# Tuning a nanobody against an ASCH domain protein

The starting nanobody sat across a stretch of helices and loops on an ASCH domain-containing protein from Bacteroidota, using all three CDR loops and part of its framework. Every structure and binding outcome described here was predicted by a model rather than measured.

Target sequence: MKALSIKQPWASLIAYGIKDIENRTWKTKFRGRIYIHASGKPSFNNLTLGLSNDQIDYVFLKTEFPLLTKDIFYSKSAIIGEVDIVDCMINHPSIWAEKTETSAGYPIKHIIYNWVLANAVIYDEPILNVKGKLSLWEYETVL

Starting nanobody: QVQLVESGGGLVQPGRSLRLSCAASGYSLSHFPMAWYRQAPGKQRELVASIGVSGTTKYADSVKGRFTISRDNGKNTVYLQMNSLKPEDTAVYYCNVLFLDYWGQGTQVTVSS

Predicted starting complex, target first:
């Protein structure tokens, strides 16, 4: 089954069903189930989660007590769950969707594709010690 | 460099009230959910109350209806109003920036006859 390597906190936010978009600079025609792989390096530190205020508040509202700790973001180099890729578009209305500027006047634009996700599942027992790869990559499990 | 300083702890009789304050310096708290934790002797630290960026609050079942968390972003301060205090509330109380590893030094609350 295909896997996608994602930095924390975004990998866990997807696996918990909180984040419904994965933002990439490349589009995909793939539709179907993937493993969520938490990469070895997080994108956050002791000063920031790398989220906007609206996103932080959304996470707070969606996270049940007592899961309001950083511990939910500590999984790394692991397959932590599964999710469906159901669409790929630009300028999705989700608070998780990074926007592509669509103004007249300039020939060069930075396109950000919003991979639309659904039916996320987090594992009780993550598959540990898994090295990530670029893009969508094949992971073979004994399960 | 973020510093969180708790104050307002003390010794009180059961049924009394205390108000804890958590003042921050070196960083604005207005962009973060905030929490109060407590740790009784020989026990693990537990989450007591939390407040979101927009002011939504959450409470542990053991304190719901008795404790109120609030924030004043103009003073860069978070509060915990503790009413109807019980001996079980005896602990060191800590302020924390949720989802980040910033902690105060704690303030002692002791509820005893």
């Amino acid at each position: 089954m295909k896997a996608l390597s994602i930095k924390q906190p975004w990998a866990s936010l997807i696996a918990y069903g909180i984040k419904d978009i994965e933002n990439r600079t490349w589009k995909t025609k793939f539709r179907g189930r993937i493993y969520i792989h938490a990469s070895g390096k997080p994108s956050f530190n002791n000063l920031t989660l790398g989220l906007s205020n609206d996103q932080i508040d959304y996470v707070f509202l969606k996270t049940e007590f007592p899961l309001l700790t950083k511990d939910i973001f500590y999984s790394k180099s692991a397959i932590i769950g599964e999710v469906d890729i159901v669409d790929c578009m630009i300028n999705h209305p989700s608070i998780w969707a990074e926007k592509t500027e669509t103004s007249a006047g300039y020939p060069i634009k930075h396109i950000i594709y919003n991979w639309v996700l659904a039916n996320a599942v987090i594992y009780d027992e993550p598959i540990l010690n898994v090295k990530g790869k670029l893009s969508l990559w094949e992971y073979e499990t004994v399960l | 460099q973020v510093q969180l300083v708790e104050s307002g702890g003390g010794l009180v009789q059961p049924g009394r009230s205390l108000r804890l304050s958590c003042a921050a310096s070196g960083y604005s708290l207005s962009h973060f959910p905030m929490a109060w934790y407590r740790q009784a002797p020989g026990k693990q630290r537990e989450l007591v109350a939390s407040i979101g960026v927009s002011g939504t609050t959450k409470y542990a079942d053991s304190v719901k209806g008795r404790f109120t968390i609030s924030r004043d972003n103009g003073k860069n301060t978070v509060y915990l109003q503790m009413n109807s205090l019980k001996p079980e509330d005896t602990a060191v109380y800590y302020c924390n920036v949720l989802f980040l590893d910033y902690w105060g030094q704690g303030t002692q609350v002791t509820v005893s006859s």

CDR1 reached the target's Leu47, Asn53 and Ile56, while CDR2 surrounded its Phe60 and hydrogen-bonded to its Asp57. CDR3 covered a hydrophobic patch formed by the target's Leu49, Val59, Leu68 and Phe73. Numbering is sequential along each chain, not an antibody scheme.

Each trial made replacements in the best nanobody so far, called the template, and was compared with it.

## Trial 1: Tyrosine in place of Gly52, isoleucine in place of Leu98

The nanobody's Gly52 grazed the target's Asp57 and Phe60, and Leu98 rested on the target's Phe60 and Leu68. The variant came out far behind in the prediction. It had no reliable pose, so contacts cannot explain the result, though tyrosine may have been too bulky for glycine's spot.

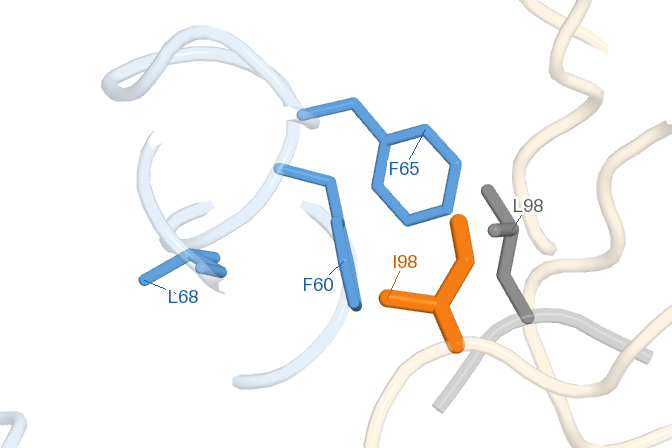
Isoleucine in place of Leu98 near target Phe60 and Leu68, with the old side chain gray, the new one orange and target residues blue. Dashes in these pictures mark polar contacts in a single prediction; the discussion ignores those that don't recur across predictions.

## Trial 2: Glycine in place of Tyr59, valine in place of Phe99

The nanobody's Tyr59 brushed the target's Phe65, while Phe99 covered the hydrophobic patch. The modelled interaction got weaker. The pose shifted, and Val99 missed the target's Val59 and Phe73, suggesting it was too small to span the patch.

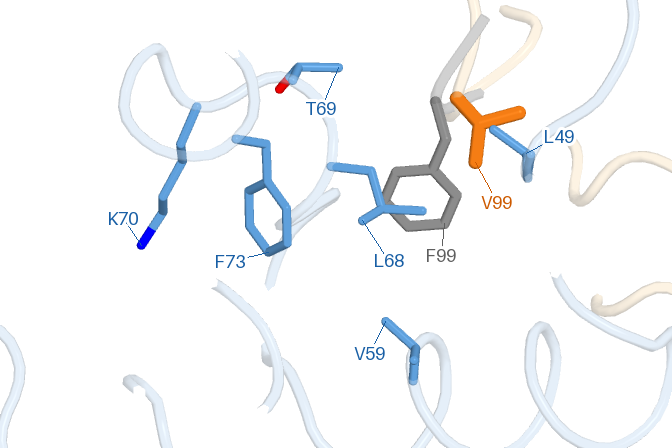
Valine in place of Phe99, with target Leu49, Val59, Leu68 and Phe73.

## Trial 3: Tryptophan in place of Phe99, serine in place of Leu100

In CDR3, Phe99 occupied the patch and Leu100 leaned on the target's Thr48 and Leu49. This pair came out ahead in the prediction and entered the template. Trp99 kept the patch contacts and added the target's Phe60 and Thr69, while Ser100 touched little. The larger ring probably helped, although both positions changed together.

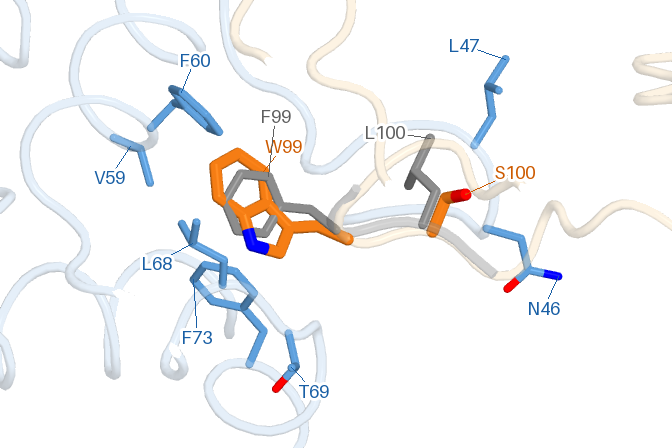
Tryptophan in place of Phe99 and serine in place of Leu100, near target Phe60 and Leu68.

## Trial 4: Arginine in place of Lys58, asparagine in place of Ser100

The nanobody's Lys58 lay against the target's Phe60 and hydrogen-bonded to the target backbone at Phe60 and Thr63; Ser100 made only glancing contacts. The prediction put this variant behind. Asn100 stayed peripheral, but Arg58 traded Phe60 for the target's Leu61 and Phe65. Side-chain shape apparently mattered even with the charge preserved.

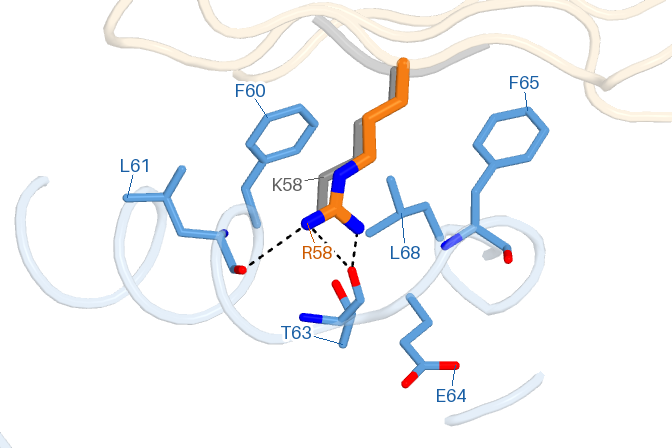
Arginine in place of Lys58, with target Phe60, Leu61 and Thr63.

## Trial 5: Leucine in place of Phe32, isoleucine in place of Val53

The nanobody's Phe32 touched the target's Thr48, and Val53 met the target's Asp57. The modelled interaction strengthened, and both replacements were kept. Leu32 settled on the target's Leu47, while Ile53 reached the target's Asn53 and Ile56 and hydrogen-bonded through its backbone to Asp57. These aliphatic side chains may have fitted the surface more snugly.

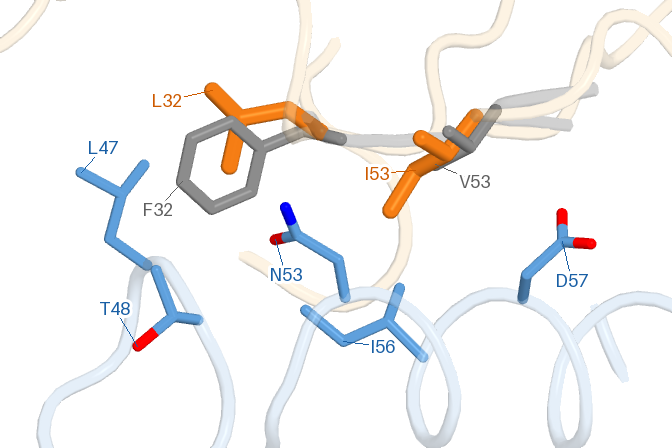
Leucine in place of Phe32 and isoleucine in place of Val53, near target Leu47 and Ile56.

## Trial 6: Methionine in place of Gly52, phenylalanine in place of Lys58

In CDR2, Gly52 skimmed the target's Asp57 and Phe60, and Lys58 bonded to the target backbone. The modelled interaction became much weaker. No dependable pose emerged, but crowding at position 52 is plausible, and a phenyl ring cannot supply lysine's hydrogen bonds.

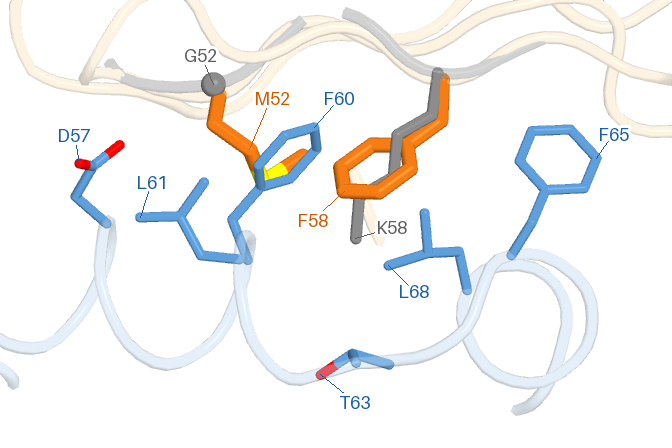
Methionine in place of Gly52 and phenylalanine in place of Lys58, overlaid on the template's pose near target Asp57 and Phe60.

## Trial 7: Phenylalanine in place of Trp99, leucine in place of Ser100

The nanobody's Trp99 spanned the patch and the target's Phe60, while Ser100 hardly met the target's Asn46. Restoring the original pair weakened the modelled interaction. Leu100 contacted the target's Leu47, Thr48 and Leu49, but Phe99 fell short of Phe60, again suggesting that tryptophan's reach mattered.

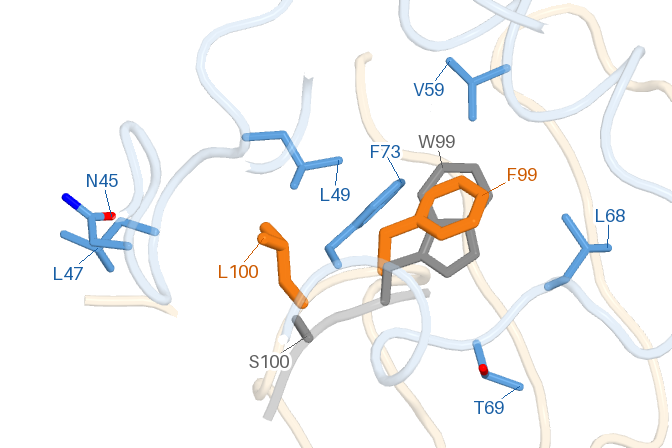
Phenylalanine in place of Trp99 and leucine in place of Ser100, near target Leu49 and Leu68.

## Trial 8: Aspartate in place of Ser50, tyrosine in place of Ile51

The nanobody's Ser50 sat against the target's Phe60, which Ile51 only grazed. This design fell behind in the prediction. Tyr51 added little contact, and Asp50 lay against the target's Phe60 and Phe65, probably a costly place to bury a charge.

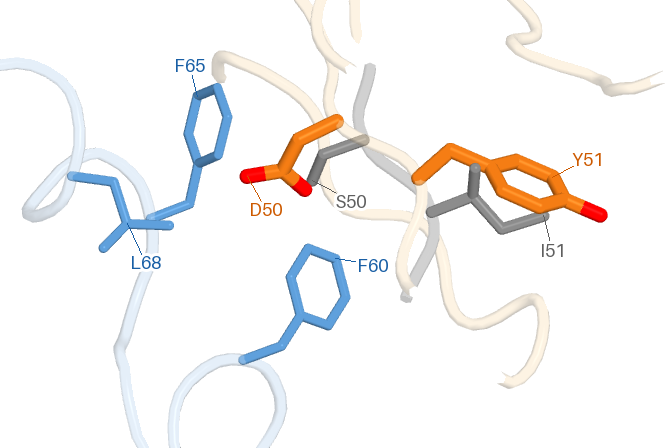
Aspartate in place of Ser50 and tyrosine in place of Ile51, near target Phe60 and Phe65.

## Trial 9: Proline in place of Tyr59, valine in place of Leu98

The nanobody's Tyr59 lightly touched the target's Phe65, and Leu98 met the target's Phe60 and Leu68. The variant moved ahead in the prediction and became the template. Pro59 made no lasting contact and Val98 kept only Leu68, so the benefit may have been indirect: the nanobody's Val2, Pro33 and Tyr37 gained contact with the target's Leu47, Phe60 and Phe65, respectively.

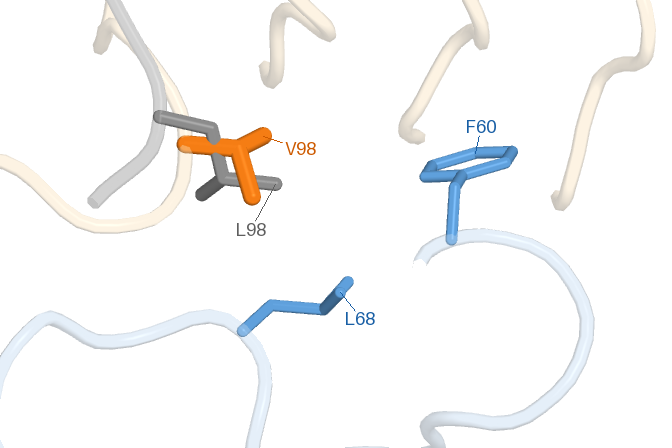
Valine in place of Leu98, with target Phe60 and Leu68.

## Trial 10: Serine in place of Pro33, leucine in place of Ser100

The nanobody's Pro33 rested on the target's Ile56 and Phe60, while Ser100 brushed the target's Leu47 and Lys70. A weaker modelled interaction followed. Leu100 lay against the target's Leu47 and Leu49, but Ser33 lost Ile56. Proline's rigid, nonpolar ring likely suited that helix better.

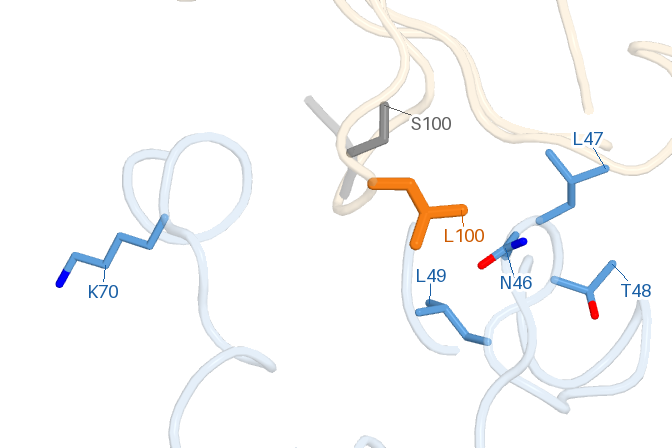
Leucine in place of Ser100, with target Leu47 and Leu49.

## Trial 11: Tryptophan in place of Lys58, threonine in place of Ser100

The nanobody's Lys58 still bonded to the target backbone at Phe60 and Thr63, and Ser100 remained peripheral. The prediction placed this variant far behind. Thr100 touched as little as serine had. Trp58 lay against the target's Phe60 and Glu64 without those hydrogen bonds, probably the main loss.

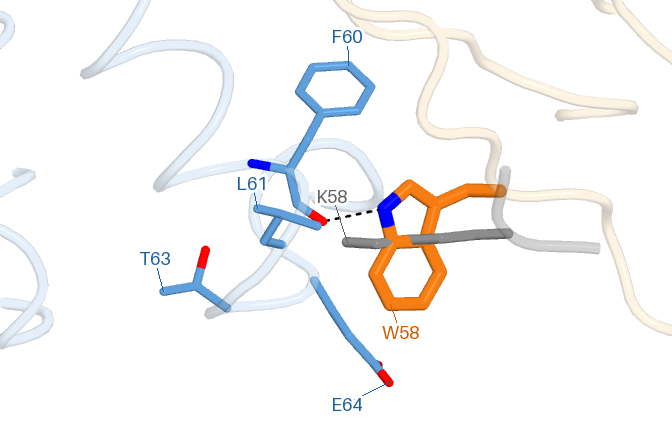
Tryptophan in place of Lys58, with target Phe60, Thr63 and Glu64.

## Trial 12: Asparagine in place of His31, lysine in place of Ser54

The nanobody's His31 and Ser54 hydrogen-bonded to the target's Asn53 and Asp57, respectively. The modelled interaction got stronger, and both replacements joined the template. Asn31 kept the bond to Asn53 and nestled against it. Lys54 gave up serine's hydrogen bonds but lay along Asp57 and formed a salt bridge with the target's Asp54. A positive charge plausibly suited this acidic stretch.

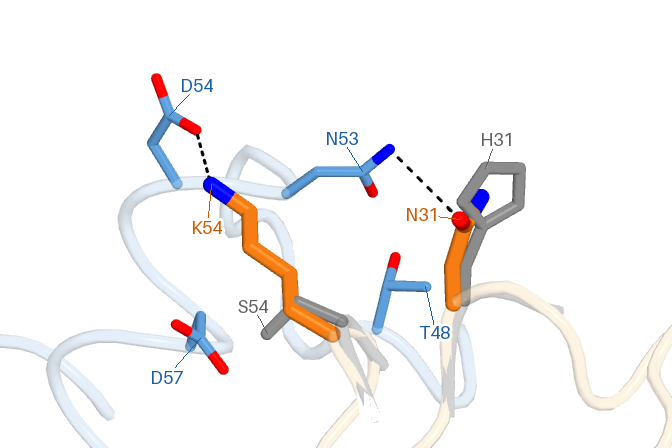
Asparagine in place of His31 and lysine in place of Ser54, near target Asn53, Asp54 and Asp57.

## Trial 13: Arginine in place of both Pro33 and Ser50

Both nanobody residues touched the target's Phe60, and Pro33 also met the target's Ile56. The modelled interaction weakened sharply. Arg50 formed a salt bridge with the target's Glu64, but the pose shifted and the nanobody's Asn31 lost its hydrogen bond. Two long, charged side chains probably overfilled the space around Phe60.

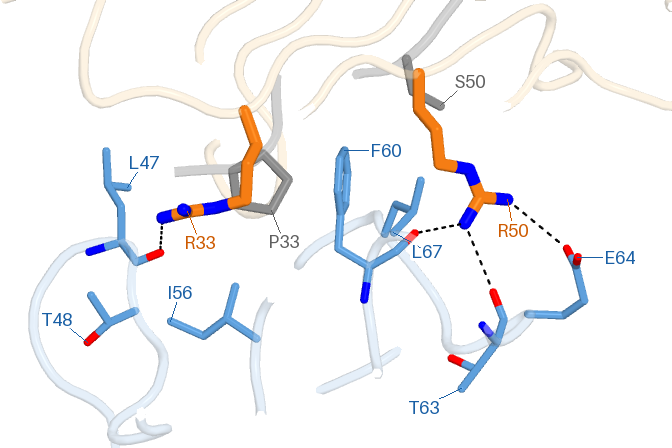
Arginine in place of Pro33 and Ser50, near target Ile56, Phe60 and Glu64.

## Trial 14: Valine in place of Ile51, proline in place of Gly52

Both CDR2 residues skimmed the target's Phe60, and Gly52 also grazed its Asp57. This pair landed far behind in the prediction. Val51 changed little, while Pro52 pressed on Asp57 and Phe60. CDR2 gained backbone hydrogen bonds, but the nanobody's Val2 and Tyr37 lost contacts. These mixed changes leave the cause unclear, though proline may have strained the loop.

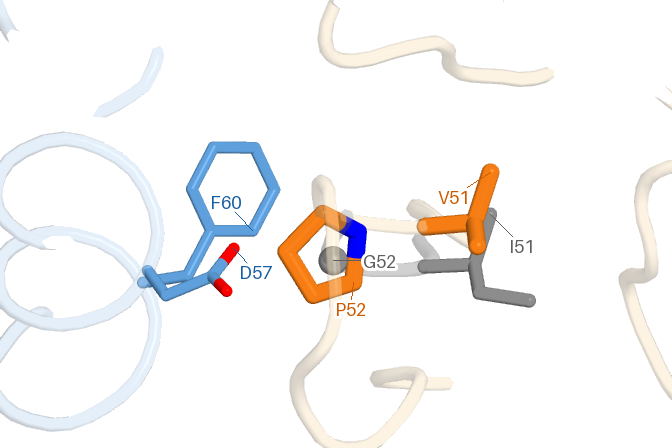
Valine in place of Ile51 and proline in place of Gly52, near target Asp57 and Phe60.

## Trial 15: Methionine in place of Val98, valine in place of Trp99

In CDR3, Val98 touched the target's Leu68, while Trp99 filled the patch and bonded to the target backbone at Leu67 and Leu68. The modelled interaction was far weaker. In a shifted pose, Met98 added the target's Phe65, but Val99 lost the hydrogen bonds and much of the patch. Valine again seemed too small there.

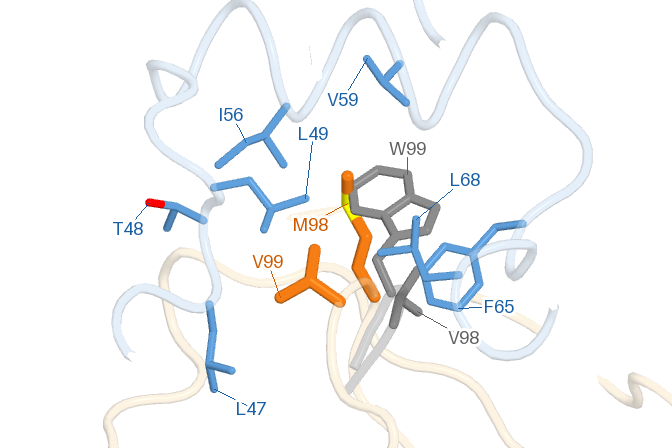
Methionine in place of Val98 and valine in place of Trp99, near target Leu49, Phe65 and Leu68.

## Trial 16: Tryptophan in place of Tyr27, isoleucine in place of Asp101

The nanobody's Tyr27 lay on the target's Leu47, and Asp101 formed a salt bridge with the target's Lys70. The variant came out behind in the prediction. Trp27 moved to the target's Asn46, and Ile101 to the target's Asp71 and Tyr74. Losing the charge pair may have contributed.

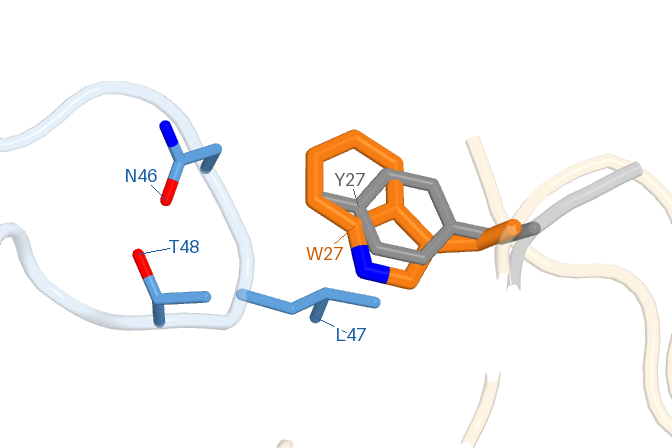
Tryptophan in place of Tyr27, with target Asn46 and Leu47.

## The final design

The template from trial 12 was the best overall, carrying Asn31, Leu32, Ile53, Lys54, Pro59, Val98, Trp99 and Ser100. It came out far ahead of the starting nanobody in the prediction, with a confidently modelled interface.

Final nanobody: QVQLVESGGGLVQPGRSLRLSCAASGYSLSNLPMAWYRQAPGKQRELVASIGIKGTTKPADSVKGRFTISRDNGKNTVYLQMNSLKPEDTAVYYCNVVWSDYWGQGTQVTVSS

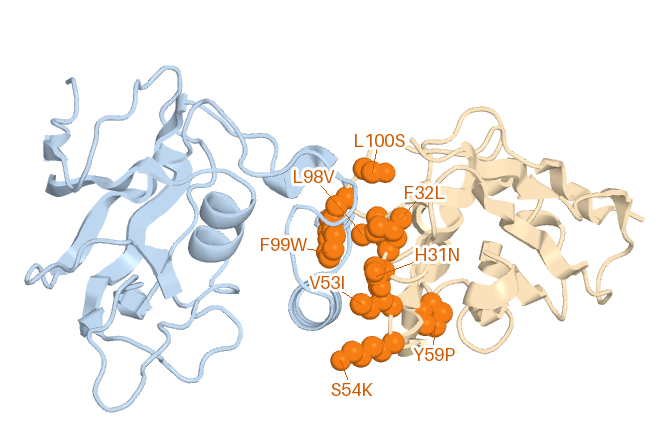
The final complex, with the target pale blue, the nanobody pale orange and side chains that differ from the start as orange spheres.

## What this target wants from a binder

Because replacements came in pairs, individual preferences are inferences. The predictions favor a large aromatic, tryptophan, at binder position 99 to span the hydrophobic patch, and lysine at 58 to hydrogen-bond to the target backbone. Around the target's Phe60 they favor compact binder residues: Pro33, Ser50 and Gly52.

Farther out, they favor aliphatic side chains at binder positions 32 and 53, a hydrogen-bonding residue at 31, and complementary charges, with Lys54 facing the target's Asp54 and Asp101 facing the target's Lys70.

They disfavor shrinking binder position 99, putting aromatics or arginine at 58, replacing Gly52, and adding charged side chains at 33 or 50.